Reshaping a nanobody against a MarR family regulator

The target is a MarR family transcriptional regulator from Hyphomicrobiales.

Target sequence: MTVDTKPGPRRRDAPATEMPDKEGIVGYKLRRAQLVVFHDFLQTFARMKIRPAEFSVLSMIARTPGLKQTEIAEALGIKRANFVALMDGLEARGLADRRKGGADRRSHALHLTPEGERFVRKMVAVWHEHEDRMVDRLGGPQERDRLIELLDRLLAGQEAAKED

Starting nanobody, numbered sequentially rather than by an antibody scheme: QVQLQESGGGLVQPGGSLRLSCAASGGNFGDFLESWVRQAPGEGREWVSSIIIAKGKTFYADSVKGRFTIARDNVKNTLYLLMDSLKSDDTAVYYCAKDAKSYDGVLSTHWGQGTQVTVSS

Computed backbone of the complex, before any changes:
Amino acid sequence: MTVDTKPGPRRRDAPATEMPDKEGIVGYKLRRAQLVVFHDFLQTFARMKIRPAEFSVLSMIARTPGLKQTEIAEALGIKRANFVALMDGLEARGLADRRKGGADRRSHALHLTPEGERFVRKMVAVWHEHEDRMVDRLGGPQERDRLIELLDRLLAGQEAAKED
Amino acid sequence: QVQLQESGGGLVQPGGSLRLSCAASGGNFGDFLESWVRQAPGEGREWVSSIIIAKGKTFYADSVKGRFTIARDNVKNTLYLLMDSLKSDDTAVYYCAKDAKSYDGVLSTHWGQGTQVTVSS
Repeated sequence: MTVDTKPGPRRRDAPATEMPDKEGIVGYKLRRAQLVVFHDFLQTFARMKIRPAEFSVLSMIARTPGLKQTEIAEALGIKRANFVALMDGLEARGLADRRKGGADRRSHALHLTPEGERFVRKMVAVWHEHEDRMVDRLGGPQERDRLIELLDRLLAGQEAAKED
Repeated sequence: QVQLQESGGGLVQPGGSLRLSCAASGGNFGDFLESWVRQAPGEGREWVSSIIIAKGKTFYADSVKGRFTIARDNVKNTLYLLMDSLKSDDTAVYYCAKDAKSYDGVLSTHWGQGTQVTVSS
């Protein structure tokens, strides 16, 4: 029996040098889970043969029909030359067009075509299917709601800085 | 779940004013773009105004420029539409929409329930 010396002023002198098991670390799991969800989401865009940036442009045109090309590019943070190239592609696919041509294509108002409207609606439906797959992997809507609640707790500190 | 609710609609005479509000509840929604869209009976949806949250840049449809002002209270997380010089053509259900960036800037949209604005003599 090691009788033990009374605990005098002794301390454990060395800090732990091992990291916790990564399978139990919240930040590691969050990053890995986000990559899984993001991968499935991107496969959806590849299947529909459209890049996320192109869909963002279509969605913005749908939200704000009649805004000028320069304004939409500014709103989305896309450099002007890159935006022109994106619009050329969308126009070539018949999804969007530029109204009432002046010489400066960047000043044209942008609208979806009827085919563009159908495409956006289809993409929204496919997005819901992606979300449904994620919910199914979590074990159903109750588990999704529980996960969201826990994630909201992690985010709550930023809201406290806003209250005053 | 983020929920959006508009308020402030009502009956007003031509030339009158209204202030619409759109409050969000149910969590923090990292917003990129917030908009007002209206729909008159038997008509399609018509975009009215938008604001880019980070930059405060505002945009207006030609039909409302100079009469309507979009504004946001960042503390209350509330979007407003100040409507002056109202005309009968402004009669519609007004919806707010909030777009958040999803993965790498892809947009997703939440819509409100709508509030009725009626301009008649």

Every structure and change in binding described here is computed, not measured.

Q: Does predicted binding survive S50T/Y103L in the nanobody intact?

A: No, it weakens. In the starting design, our baseline, S50 in CDR2 grazes target T64, and Y103 in CDR3 rests against target F38 and F41. Leucine may suit those rings less well than tyrosine, but the variant has no reliable pose and either swap could be responsible.

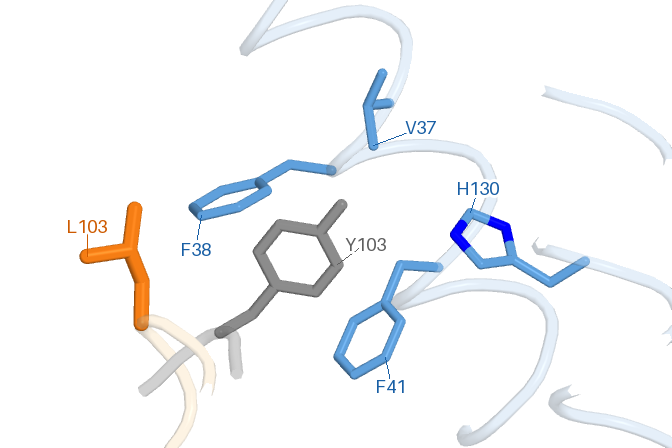
Y103L near target F38 and F41, with the old side chain gray, the new one orange and target residues blue. Each close-up shows one of several predicted models, with close polar atoms joined by dashes; a bond that most other predictions lack is treated as absent in the text.

Q: How should T109D rank against the baseline?

A: Far below it in predicted binding. T109 in CDR3 lies against target R63 and hydrogen-bonds to it. Aspartate seems a natural partner for arginine, but this design cannot be placed with confidence, so the drop goes unexplained.

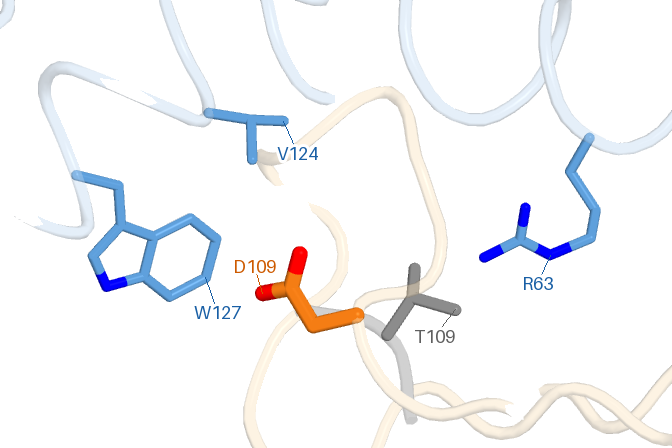
T109D, overlaid on the baseline pose, with target R63, V124 and W127.

Q: Does the I52L/D104E design bind more tightly than the baseline?

A: Yes, it is predicted to. In CDR2, L52 touches target A75 as isoleucine did. In CDR3, E104 keeps target F38 and also reaches target P52, while the binder's V106 backbone gains a hydrogen bond to target S56. Glutamate's extra carbon may supply useful reach, though neither swap is tested alone. Both enter the baseline.

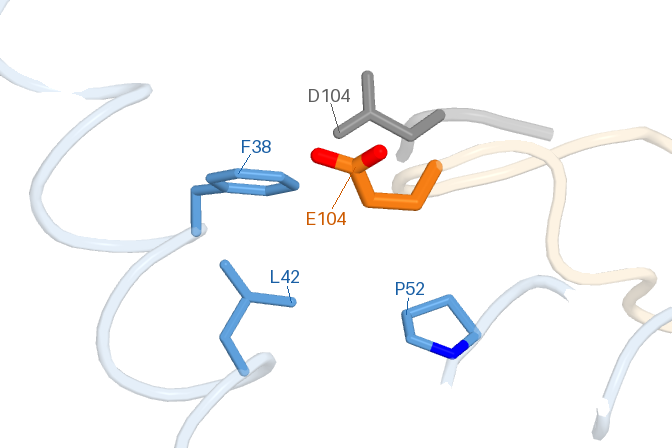
D104E with target F38, L42 and P52.

Q: I need a binder at least as good as the baseline. Does D99Q/V106F clear that bar?

A: No, it is predicted to fall far short. In the baseline's CDR3, D99 forms a salt bridge with target R63, and V106 nestles among target F45, P52, F55 and W127. The swaps remove a charge and add bulk, but without a trustworthy pose their effects remain uncertain.

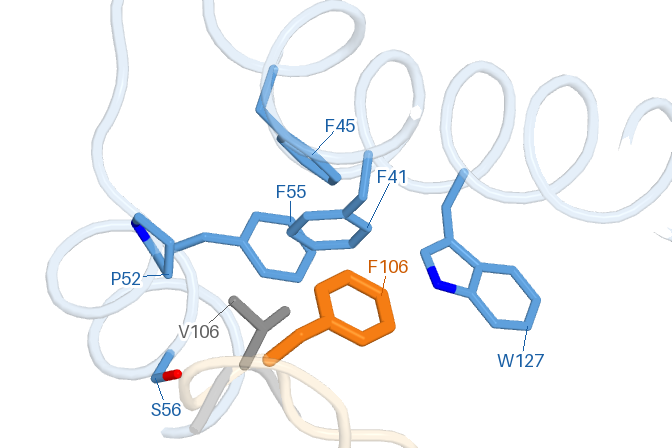
V106F with target F45, P52, F55 and W127.

Q: What does S35Y/V106F/S108I do to complex formation?

A: It is predicted to disfavor it. Y35 in CDR1 still meets target R63, and I108 in CDR3 still meets target W127. F106 picks up target F41 and M123 but gives up target W127 and the backbone hydrogen bond to target S56. Its binder neighbors E104 and L107 lose contacts too. Both designs with F106 fare worse, suggesting that the ring displaces the loop, although neither isolates it.

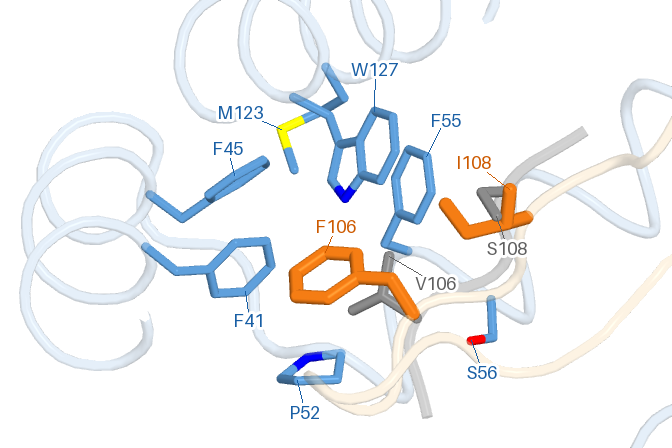
V106F/S108I with target F41, F55, M123 and W127.

Q: Is S102V going to bind the target worse?

A: No, better, by prediction, and it joins the baseline. This CDR3 position touches target W127 before and after. Valine probably offers the indole ring a more suitable nonpolar surface than serine does.

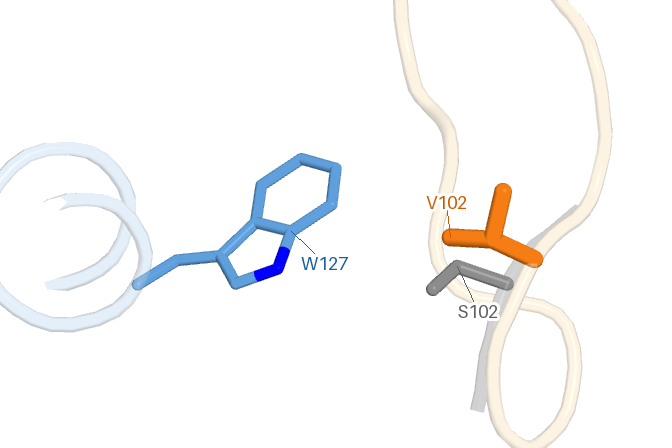
S102V beside target W127.

Q: Does binding come through F32I intact?

A: No, it is predicted to weaken. F32 in CDR1 spans target M60, A75 and L76, whereas isoleucine reaches only the alanine. Some CDR3 contacts vanish as well. In this pose, the smaller side chain seems to cover the hydrophobic patch less well, and F32 stays.

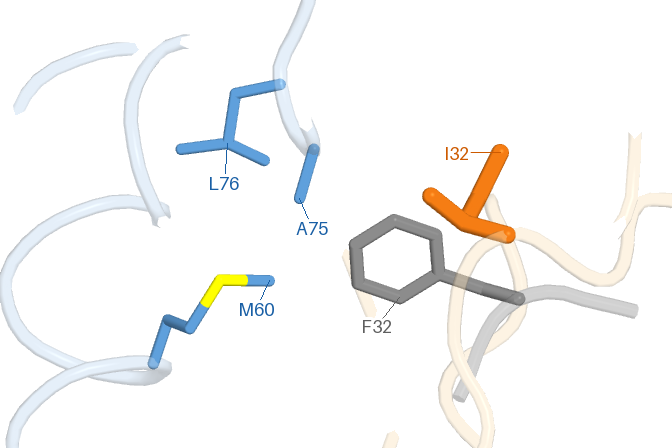
F32I with target M60, A75 and L76.

Q: Where does L33M/S35R/T109D rank against the baseline?

A: Above it in predicted binding, so all three swaps carry forward. M33 in CDR1 keeps leucine's contact with target M60. R35 leans against target R63 despite their like charges. That same target arginine now forms a salt bridge with the binder's D109 and a hydrogen bond with its L107 backbone. T109D alone is very damaging, so its effect appears to depend on its companions. Perhaps the added positive and negative charges balance.

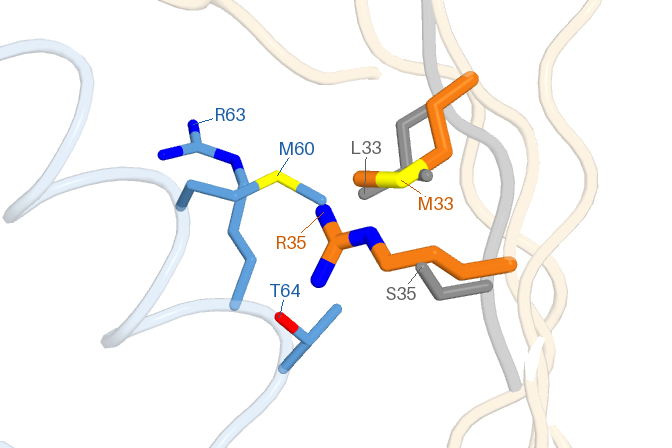
L33M/S35R with target M60, R63 and T64.

Q: Does R35F/D99R give tighter binding than the baseline?

A: No, modelled binding is less tight. F35 makes no lasting contact. R99 hydrogen-bonds to target T64 and the backbone of target R63, but replaces a salt bridge to that arginine with a like charge. The binder's V106 also loses target F45 and W127. The new bonds apparently do not cover these costs.

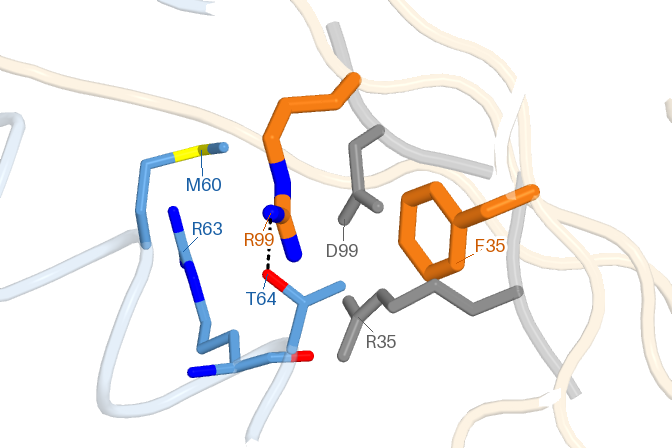
R35F/D99R with target M60, R63 and T64.

Q: Is Y103F at least as good as the baseline?

A: Yes, it roughly matches it in predicted binding. F103 touches target F38 as well as target F41, which tyrosine already contacts. The hydroxyl looks dispensable, but with no clear gain, Y103 remains.

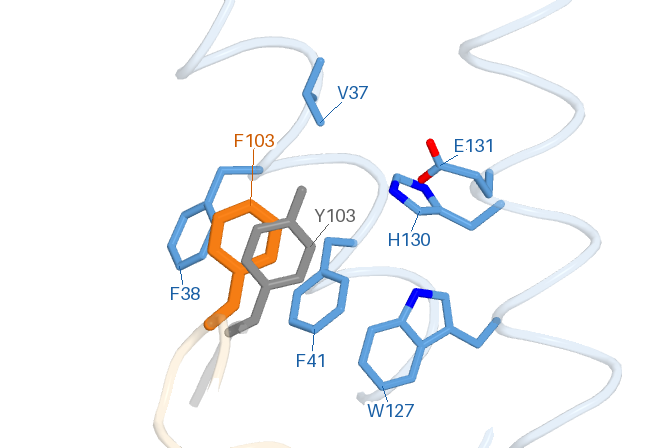
Y103F with target F38, F41 and W127.

Q: What should we expect Y103W to do to complex formation?

A: It is predicted to leave it about the same, and the baseline stands. Tryptophan likewise meets target F38 and F41. This aromatic patch seems to accept different rings without rewarding a larger one.

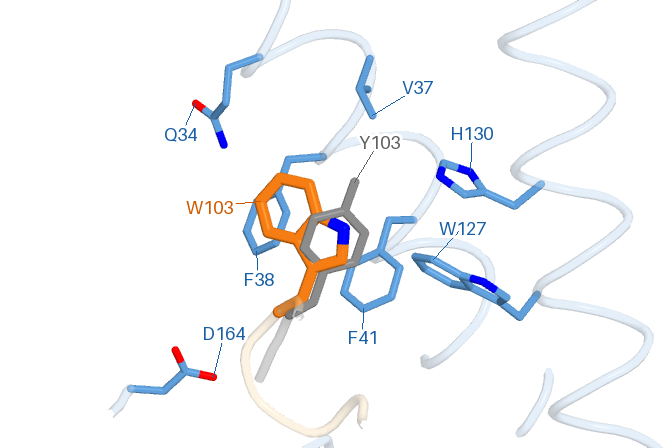
Y103W with target V37, F38, F41 and H130.

Q: Is R35D/K57R/D109E going to bind worse?

A: Yes, far worse in the prediction. The baseline's R35 and D109 both engage target R63, while K57 in CDR2 lies against target E74. Acids at binder positions 35, 99 and 109 might crowd too much negative charge together, but there is no dependable pose to check this against.

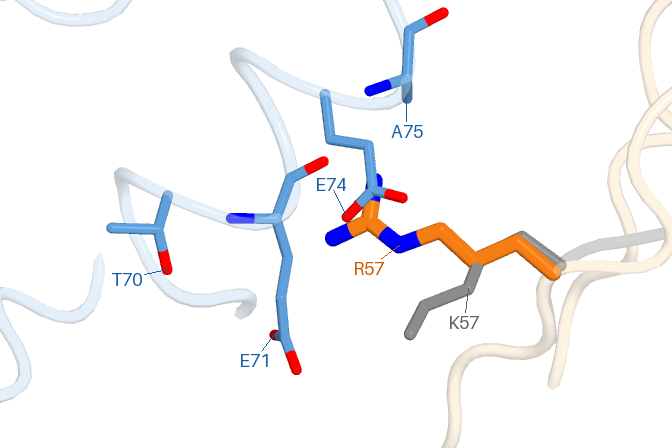
K57R, overlaid on the baseline pose, with target E71, E74 and A75.

Q: Does binding survive G105P intact?

A: No, computed binding weakens. The backbone of G105 in CDR3 hydrogen-bonds to target S56. Proline touches target P52 and S56 but loses that bond. It lacks an amide hydrogen and restricts the backbone, either of which could explain the result.

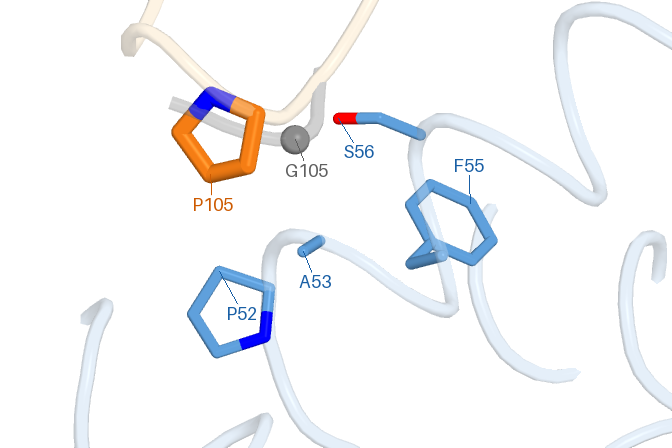
G105P with target P52, A53, F55 and S56.

Q: How should F32I/D99I rank against the baseline?

A: Above it in predicted binding, making it the new baseline. I99 trades the salt bridge with target R63 for nonpolar contact, and the nanobody shifts. I32 retains target M60 and A75, the binder's S50 hydrogen-bonds to target T64, and its L52 moves from target A75 to L67. F32I hurts on its own in an earlier baseline, so the altered pose may be what accommodates it.

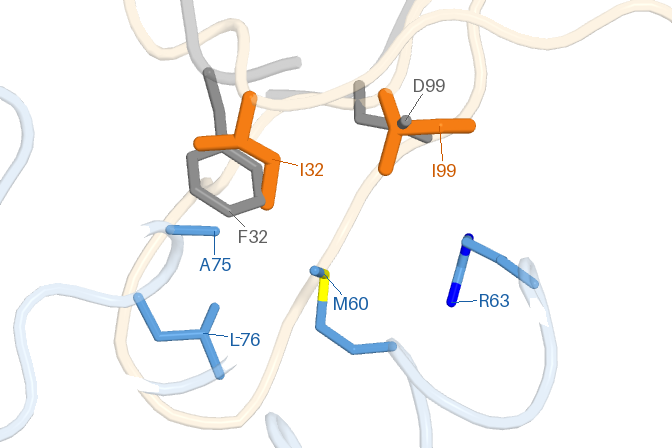
F32I/D99I with target M60, R63, A75 and L76.

Q: Does A100S bind more tightly than the baseline?

A: No, about as tightly, by prediction. Neither residue at this CDR3 position steadily touches the target. The neighboring K101 loses its hydrogen bond to the backbone of target L76 at no evident cost. A100 is retained.

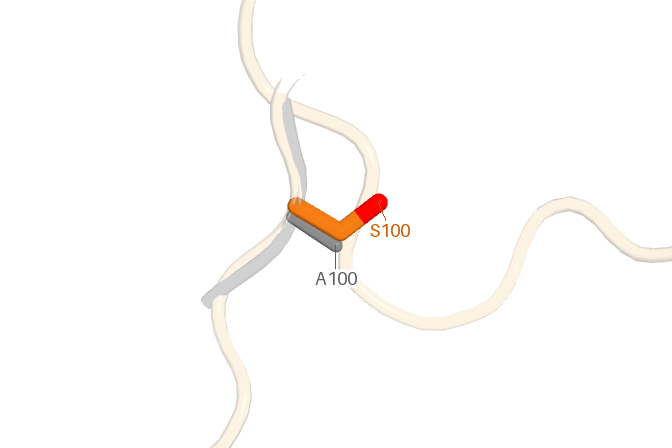
A100S, with no target residue near enough to draw.

Q: Does M33L/R35S/K101L clear the bar set by the baseline?

A: No, predicted binding falls far short. L33 keeps target M60 but loses target T64. S35 gives up arginine's contact with target R63, including a hydrogen bond to its backbone, and L101 similarly lets go of target L76. The pose shifts, and the binder's I32 leaves target M60 and A75. These losses may compound one another.

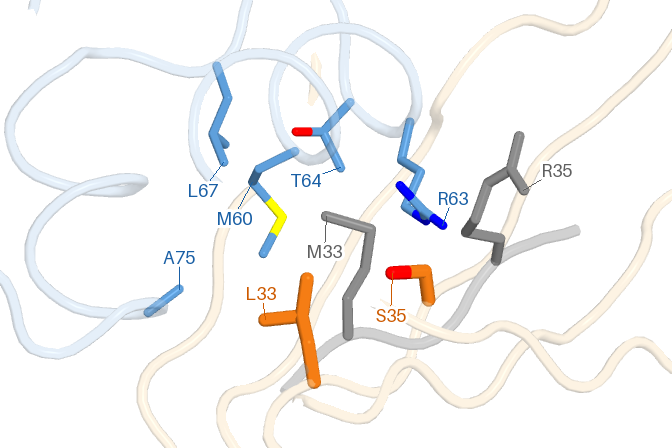
M33L/R35S with target M60, R63 and T64.

Q: What does R35S alone do to complex formation?

A: It is predicted to disfavor it, though less than the triple swap does. Serine loses target R63, the nanobody shifts, and the binder's I32 and S50 part from target M60 and T64, respectively. R35 stays, as it appears to hold this pose despite the nearby like charge.

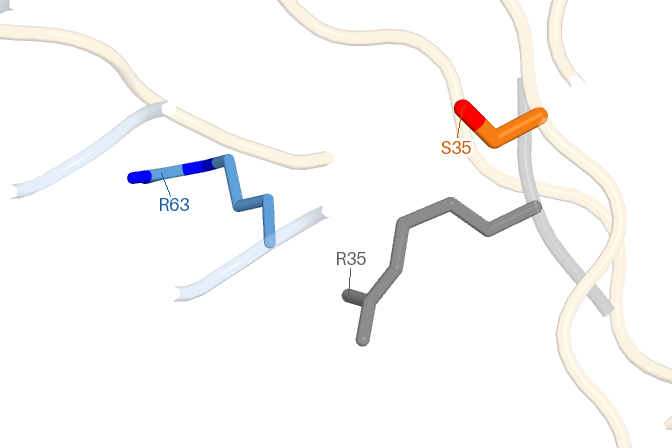
R35S beside target R63.

The best design carries F32I/L33M/S35R/I52L/D99I/S102V/D104E/T109D. It has a confidently modelled interface and is predicted to bind far better than the start.

Its sequence: QVQLQESGGGLVQPGGSLRLSCAASGGNFGDIMERWVRQAPGEGREWVSSILIAKGKTFYADSVKGRFTIARDNVKNTLYLLMDSLKSDDTAVYYCAKIAKVYEGVLSDHWGQGTQVTVSS

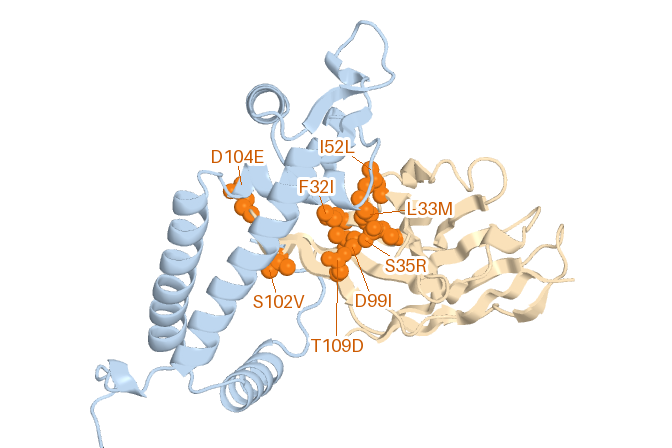
The final complex, with the target pale blue, the binder pale orange and side chains that differ from the start as orange spheres.

What this target wants, according to the predictions, centers on its R63. They favor surrounding it with a binder arginine at 35 that reaches its backbone, aspartate at 109 for its charge, and nonpolar I99 and L107. Nearby, the binder's hydrophobic I32 and M33 cover target M60, S50 hydrogen-bonds to target T64, L52 and F59 meet target L67, and K55 pairs with target E74.

Along CDR3, the predictions favor valine at 102, an aromatic ring at 103 for target F38 and F41, glutamate at 104 (tested only with I52L), glycine at 105 for backbone hydrogen bonds, and a compact valine at 106. They disfavor proline at 105, a return to serine at 35, and the combinations tried with F106, R99 or three acids around target R63. They also caution against borrowing swaps singly, since D109 and I32 each lower predicted binding when introduced alone, yet both belong to the best design.